# Fitting a nanobody to an abalone Cdc42 homolog

How can a nanobody's loops cover a surface that mixes oily side chains with hydroxyl groups and charges? Burying nonpolar atoms is usually favorable, but burying polar ones without a partner is costly. The target here, a Cdc42 homolog from Haliotis, poses this problem across helices, strands and loops.

Target: MSSFKCVVLGDAEVGKTTMLTAYSLGQESKLKVSENNFQVTVTVKDKPYTLSLLDTTGDVDFKTRKRPNYADVDAFLLLFSVVSPASFVNIREKWLPDILIHARNTPFFIVGTNIDLRDNTDTLNKLTEQGEKPVTETEGRQLAQRLRASKYLECSSLTLKGLDKVFEEVILALKSPPPAASRNCVVV

Starting nanobody: QVQLVESGGGLVQAGDSLRLSCAASGRTDSNYVMGWFRQALGKEREFVAVIIWVNGNTYYTDSVKGRFTISRDNAKNTVYLQMNSLKPEDTAVYYCARNSFRDLAKFVYRNEADYWGQGTQVTVSS

Structure prediction before any mutation:
């Protein structure tokens, strides 16, 4: 049975812990959950996989809090909220640089959260007062392509839209890397 | 602020059913969760069930799955816990609680909530 270890990164209040909690509670498999460590069984094409998810919420002061051990991490999930343009900017300005320094060759996924709020009137009014707009799905996909993320994914922990797909696509990408022929034709 | 008032507790025999109610008063127009905790004598308070108010999604601790059902009545701003097939180990003070949805993990895993009821005793005799 294959198992993978993922670390979840992103600004405070983008919904990292909420996403992991909502997903883990929806699974019928036995879960081992601690304060910062979720373990779920994800079934893809009738095969079970164990996914260990390290939540990095809590203190924002990196100087006084131990950084998670990035050795043996199979992938990073870089989260932003689609209704927080600042958290989207920080994917490139804060979170990706940290990975490139400490885990340069490890794949990462970009995940936009709170997609249910893109058309919420109170949320839109607040953003407009700040001269901002929600991040679109197209903007998320374009950033992921520019930064060479393995995939761009979106979800709502409140409605569960896209939530299962986030973890299914992570498993699919890690268990079956793209065929070499595709790389030969385009990149190199 | 929000006030939570539980009712429906009592003394019953093993195998019986009870239905707890928790009426919320005050401002309740934010995106929130409501649920139930229980505390047996000499034990720590533990999570039992939660309902996400806006969509009705529910989650349960393993020991009550298939026996307990949490539900809501939006018009009465009330949450219910239908407890079937009661066992002596279900004996506890049951607390209604409310938290913001963004703090779902604190509710389920850390037994933390913004608002608590006073509790209602459920006693299940063998």
């Amino acid at each position: 049975m294959s198992s993978f270890k993922c670390v979840v990164l992103g600004d405070a209040e983008v919904g990292k812990t909420t996403m992991l909690t909502a997903y883990s509670l929806g699974q019928e498999s036995k879960l081992k959950v601690s304060e910062n460590n979720f373990q779920v069984t994800v079934t893809v094409k009738d095969k079970p996989y164990t996914l260990s998810l390290l939540d990095t919420t809590g203190d924002v002061d990196f100087k006084t809090r131990k950084r998670p051990n990035y050795a043996d991490v199979d992938a990073f999930l870089l989260l932003f909220s689609v209704v927080s343009p600042a958290s989207f900017v920080n994917i490139r300005e804060k979170w990706l640089p940290d990975i490139l320094i400490h885990a340069r060759n490890t794949p990462f996924f970009i995940v936009g959260t709170n997609i249910d709020l893109r058309d919420n009137t109170d949320t839109l009014n607040k953003l407009t007062e700040q001269g901002e707009k929600p991040v679109t799905e197209t903007e998320g996909r374009q950033l992921a392509q520019r930064l060479r993320a393995s995939k761009y994914l979106e979800c709502s922990s409140l409605t569960l839209k896209g939530l299962d797909k986030v973890f299914e696509e992570v498993i699919l990408a890690l268990k079956s890397p793209p065929p070499a022929a595709s790389r030969n034709c385009v990149v190199v | 602020q929000v006030q939570l008032v539980e009712s429906g507790g009592g003394l019953v025999q093993a195998g019986d059913s009870l239905r707890l109610s928790c009426a919320a008063s005050g401002r309740t127009d934010s995106n929130y969760v409501m649920g139930w905790f229980r505390q047996a004598l000499g034990k720590e308070r533990e999570f039992v069930a939660v309902i996400i108010w806006v969509n009705g999604n529910t989650y349960y601790t393993d020991s009550v799955k298939g026996r307990f059902t949490i539900s809501r009545d939006n018009a009465k701003n009330t949450v219910y816990l239908q407890m079937n097939s009661l066992k002596p180990e279900d004996t506890a003070v049951y607390y209604c609680a409310r938290n913001s949805f963004r703090d779902l993990a604190k509710f389920v895993y850390r037994n933390e909530a913004d608002y608590w009821g006073q509790g209602t005793q459920v006693t299940v005799s063998s």

All structures and binding changes here are computed predictions, not experimental observations. Numbering runs sequentially along each chain, without an antibody numbering scheme. Mutations are always in the binder, and each round is compared with the parent, the best design so far.

## Round 1

What does Y59H/F101L/Y109D, spanning CDR2 and CDR3, do?

Result: Predicted binding is greatly reduced. In the parent, Y59 meets target L25, F101 meets target T18, S157 and L158, and Y109 meets target T21 and V33. The variant cannot be placed reliably. Replacing these rings probably sacrifices nonpolar contact, but no single mutation can be blamed.

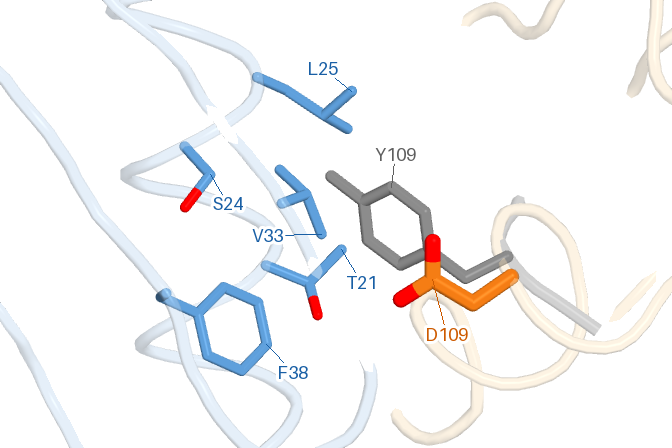
Y109D near target T21, V33 and F38, with the old side chain gray, the new one orange and target residues blue. Here and below, any dashes link polar atoms that lie close in one sampled model; some don't hold up in repeat predictions, and the text doesn't count them.

## Round 2

How does Y59P/R102S/L104R fare in the same loops?

Result: It ranks far lower, with no dependable binding position. The parent's R102 hydrogen-bonds through its backbone to target T18, and L104 rests against target T21. Proline may distort CDR2, or arginine may bring charge where leucine fits.

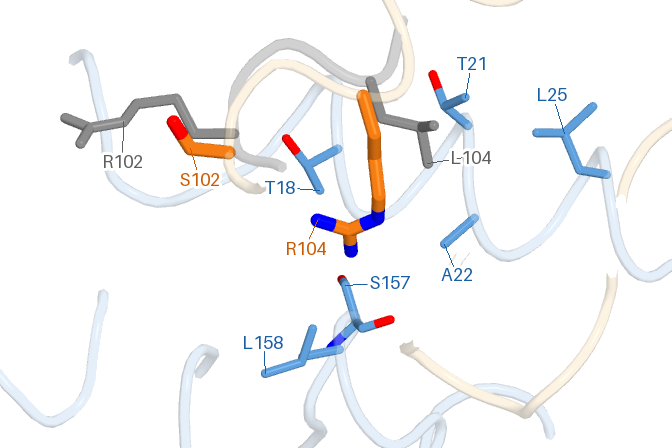
L104R/R102S, overlaid on the parent's pose, near target T18, T21 and A22.

## Round 3

What follows from F101W alone, in CDR3?

Result: Computed binding goes down sharply, and the placement becomes uncertain. Phenylalanine lies against target T18, S157 and L158. Tryptophan is also aromatic, so its extra bulk or ring NH probably suits this space poorly.

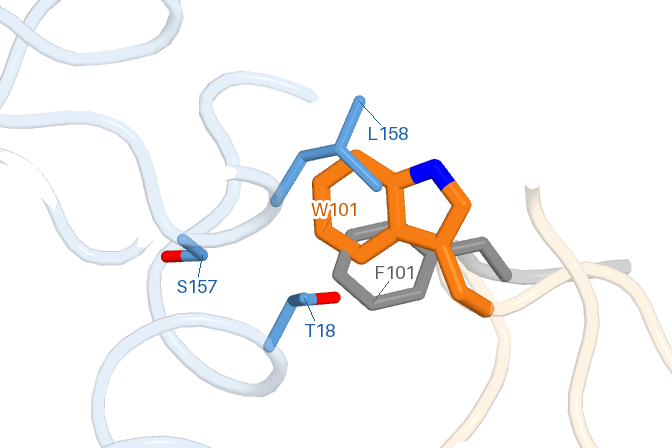
F101W beside target T18, S157 and L158.

## Round 4

What about N31F/Y59S/Y109Q, one mutation in each CDR?

Result: The combination is predicted to be very damaging. N31 originally touches target L158, but the variant has no trustworthy pose to inspect. Any benefit from phenylalanine may be outweighed by exchanging both tyrosines for smaller polar residues.

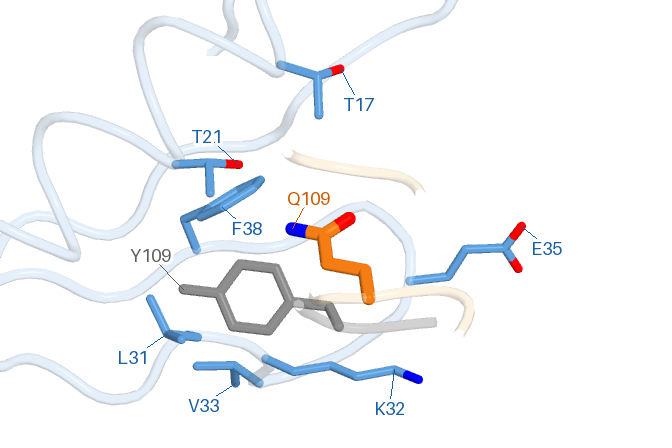
Y109Q near target T21, V33 and F38.

## Round 5

What does Y109Q do by itself?

Result: It ranks lower, though less severely than the preceding combination. Its pose is again uncertain. Flexible, polar glutamine is probably a poor substitute for a flat ring against target T21 and V33.

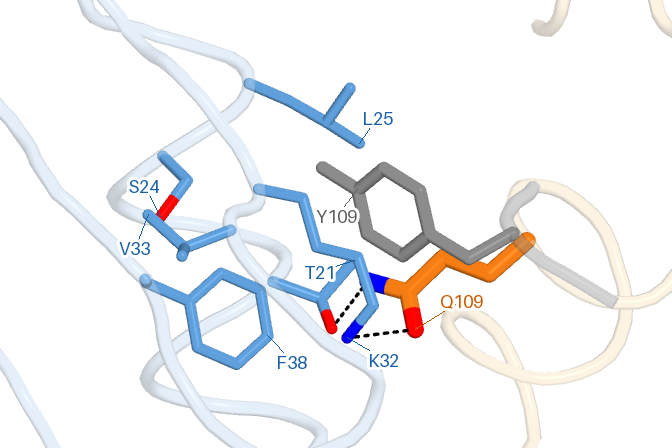
Y109Q with target T21, L25, V33 and F38.

## Round 6

How does V33I/N57R/Y109F, also spanning all the CDRs, compare?

Result: Predicted binding is improved, and this becomes the parent. F109 keeps tyrosine's contacts with target T21 and V33 and adds S34, E35 and F38, perhaps settling better without the hydroxyl. R57 lies against target L160, which asparagine only grazed, and binder R110 gains contact with target E35. Binder position 33 makes no consistent contact before or after. The individual contributions cannot be separated.

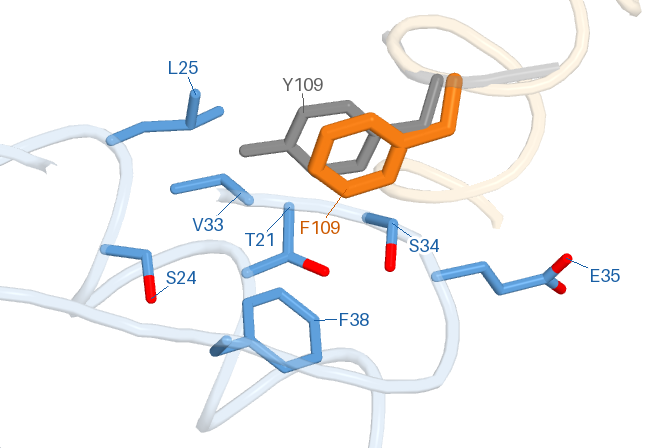
Y109F among target T21, V33, S34, E35 and F38.

## Round 7

What happens with Y59F in CDR2?

Result: The modelled interface deteriorates. The ring still meets target L25, while a salt bridge elsewhere, from binder R102 to target E13, disappears. The hydroxyl may help position the binder, but the local contacts do not explain the decline.

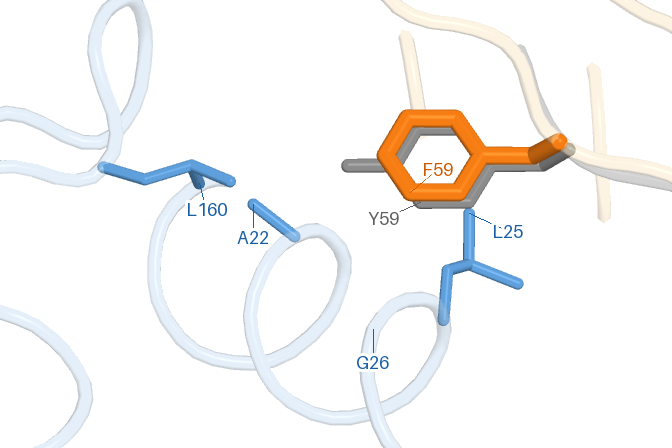
Y59F near target L25 and G26.

## Round 8

And Y59I at the same position?

Result: Computed binding falls steeply, and no reliable pose emerges. Isoleucine is hydrophobic, like target L25, but its shorter, β-branched shape probably cannot reproduce tyrosine's fit.

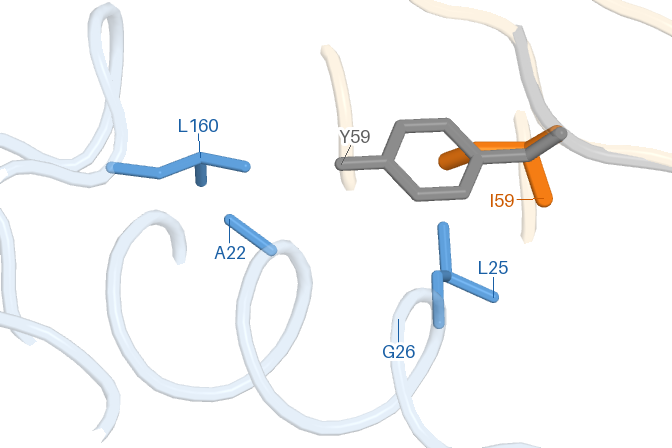
Y59I, overlaid on the parent's pose, near target L25 and G26.

## Round 9

What is the effect of F101I/V108M/F109L within CDR3?

Result: The design ranks much lower and cannot be positioned with confidence. In the parent, V108 only brushes target L25, while both phenylalanines make broad contacts. All the replacements are nonpolar, suggesting that shape matters as well as hydrophobicity.

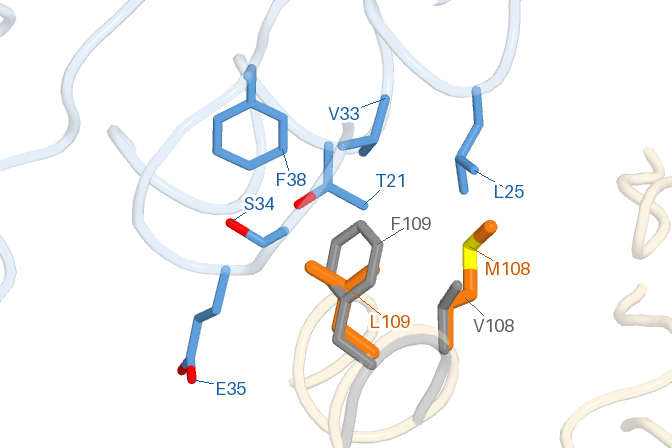
F109L/V108M, overlaid on the parent's pose, near target T21, L25, V33 and F38.

## Round 10

How does A105L in CDR3 fare?

Result: Predicted binding is strongly reduced, leaving the pose unresolved. Alanine's methyl group sits against the target helix at T21, where leucine probably lacks room.

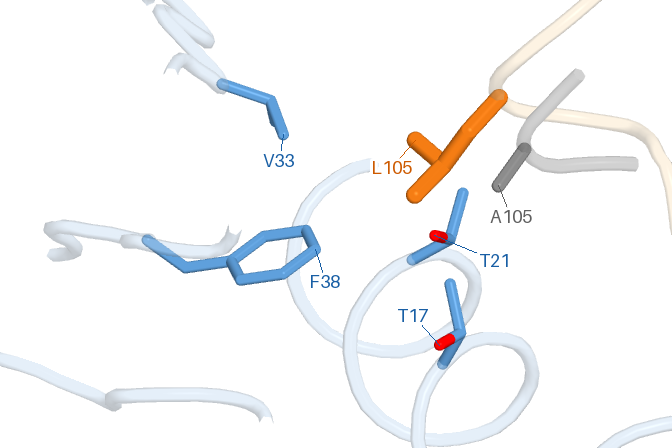
A105L near target T17, T21, V33 and F38.

## Round 11

What does R57K/Y59S/F109H do across CDR2 and CDR3?

Result: Computed binding goes down. K57 leaves target L160 and only skims L25 and G26, while S59 still touches L25. H109 hydrogen-bonds to target T21 and keeps F38, but loses V33, S34 and E35. Binder L104 gains target A22, whereas the A105 contact with target T21 and the R102 salt bridge vanish. The new interactions apparently cannot repay these combined losses.

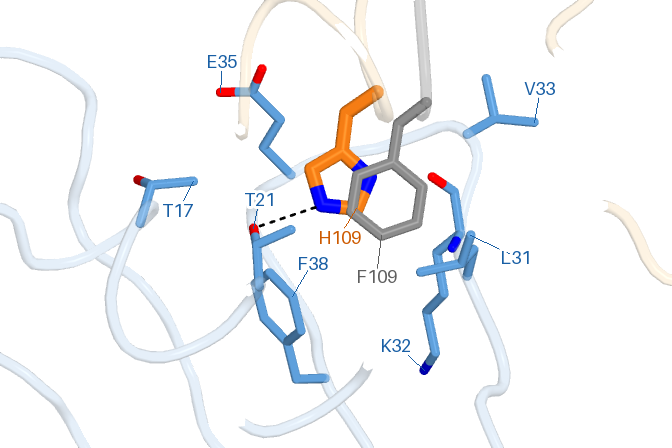
F109H near target T21, V33, E35 and F38.

## Round 12

What comes of R57N/F101L/R110G in those loops?

Result: It ranks far below the parent, without a credible pose. The mutations remove the arginine beside target L160, the ring beside target L158 and the R110 salt bridge to target E35. Each loss could contribute.

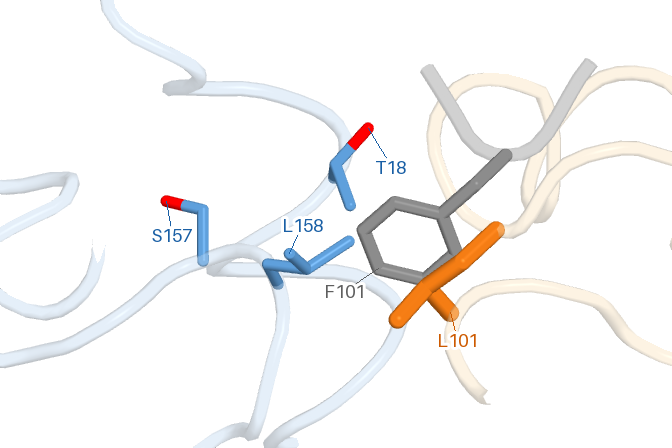
F101L beside target T18, S157 and L158.

## Round 13

What does I52W in CDR2 change?

Result: The modelled interface improves, making this the new parent. Isoleucine only grazes target L158, whereas tryptophan lightly touches A22, L25, S157 and L158. Binder L104 also gains target A22. The larger ring plausibly fills spare room, although such faint contacts leave this uncertain. The R102 salt bridge to target E13 is lost, so it appears dispensable.

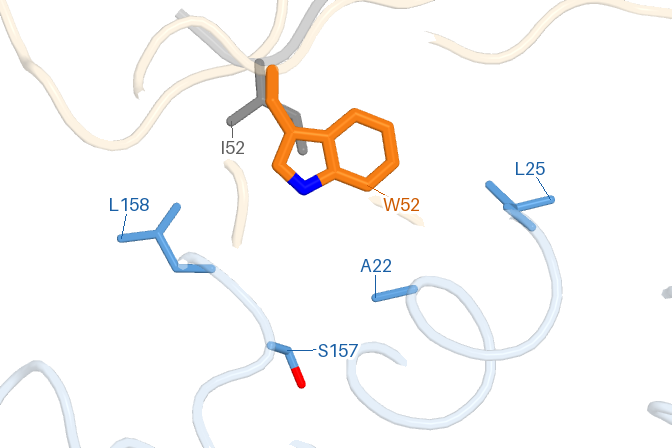
I52W among target A22, L25, S157 and L158.

## Round 14

How does Y59L behave in this background?

Result: Predicted binding is reduced. Leucine keeps contact with target L25, and binder W52 even gains closer contact with target L158 and hydrogen bonds to the backbone of S157 and L158. The contacts do not explain the outcome, but tyrosine again ranks above its replacement.

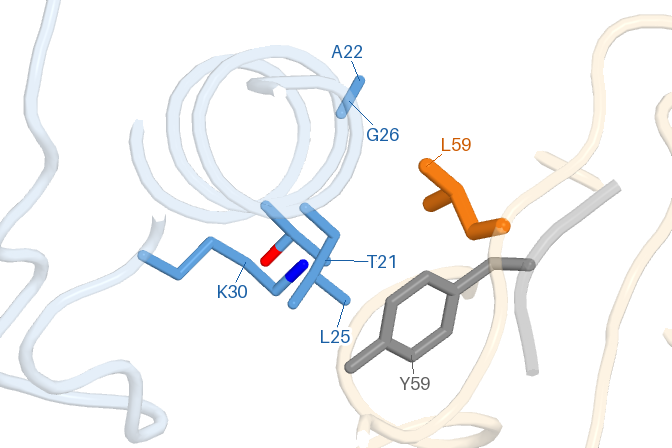
Y59L near target A22, L25 and G26.

## Round 15

What about V54E/Y59F/F101L in CDR2 and CDR3?

Result: Computed binding goes down substantially. E54 mostly loses valine's contact with target L158, a poor partner for a charge. F59 retains target L25, but L101 keeps only L158, losing T18 and S157, and binder F109 loses target S34 and E35. A W52 hydrogen bond to the target S157 backbone and the restored R102 salt bridge apparently cannot offset the poorer packing.

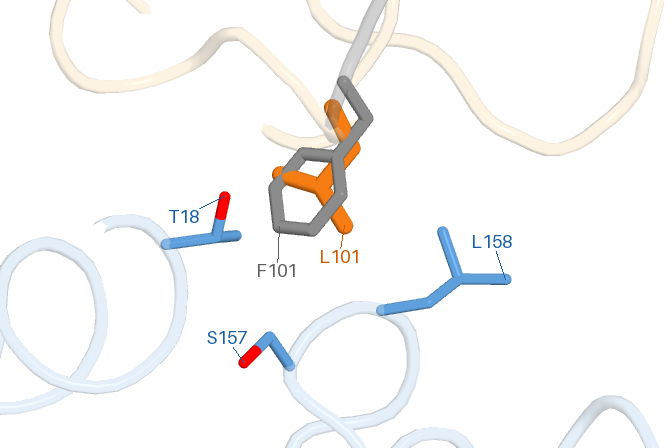
F101L with target T18, S157 and L158.

## Round 16

What does F109K in CDR3 do?

Result: It ranks lower. Lysine gives up the ring's packing against target T21, V33, S34, E35 and F38, instead touching L31 and hydrogen-bonding to the E35 backbone. A flexible, charged chain probably covers this largely nonpolar patch less well.

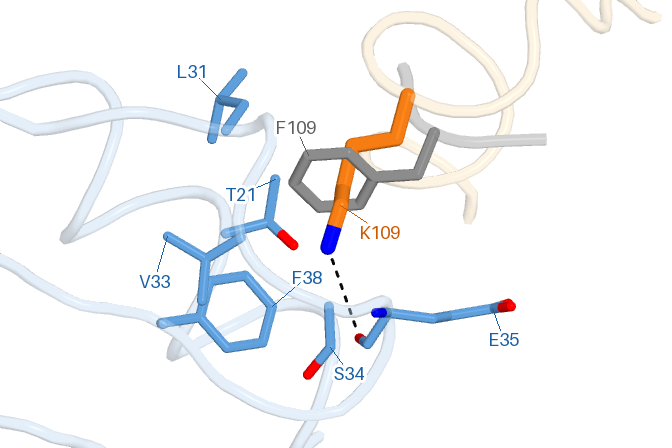
F109K near target T21, L31, V33, E35 and F38.

## What this target wants

The best design comes from round 13 and carries V33I/I52W/N57R/Y109F. It ranks far above the start, and its predicted interface is moderately confident.

Final nanobody: QVQLVESGGGLVQAGDSLRLSCAASGRTDSNYIMGWFRQALGKEREFVAVIWWVNGRTYYTDSVKGRFTISRDNAKNTVYLQMNSLKPEDTAVYYCARNSFRDLAKFVFRNEADYWGQGTQVTVSS

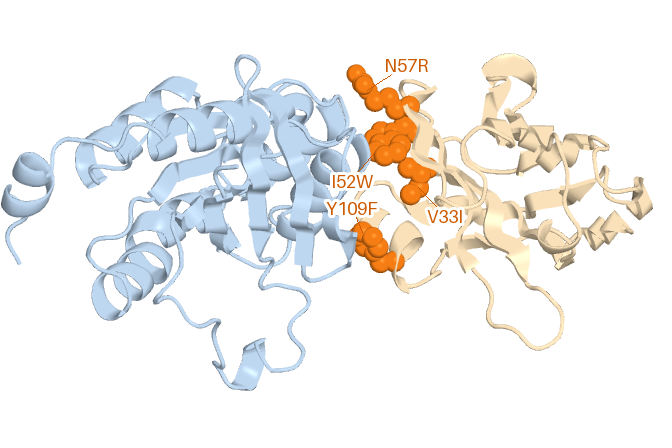
The final complex, with the target pale blue, the binder pale orange and side chains that differ from the start as orange spheres.

The predictions favor well-fitted aromatic rings: F101 against target T18, S157 and L158, F109 against target T21, V33 and F38, and Y59 against target L25. Position 52 benefits from tryptophan's bulk, while position 105 prefers small alanine beside target T21.

Around this core, the best design has nonpolar binder residues V54, L104 and V108 against target L158, T21/A22 and L25, respectively. Binder R57 lies along target L160, the R102 backbone hydrogen-bonds to target T18, and R110 forms a salt bridge with target E35. These supporting positions are never varied alone, so their requirements are less certain. Binder K65 sits near the like charge of target K30, an untested possible weakness.

The predictions argue against enlarging 101 or 105, replacing Y59, putting glutamine or lysine at 109, and trading close packing for an added hydrogen bond or salt bridge.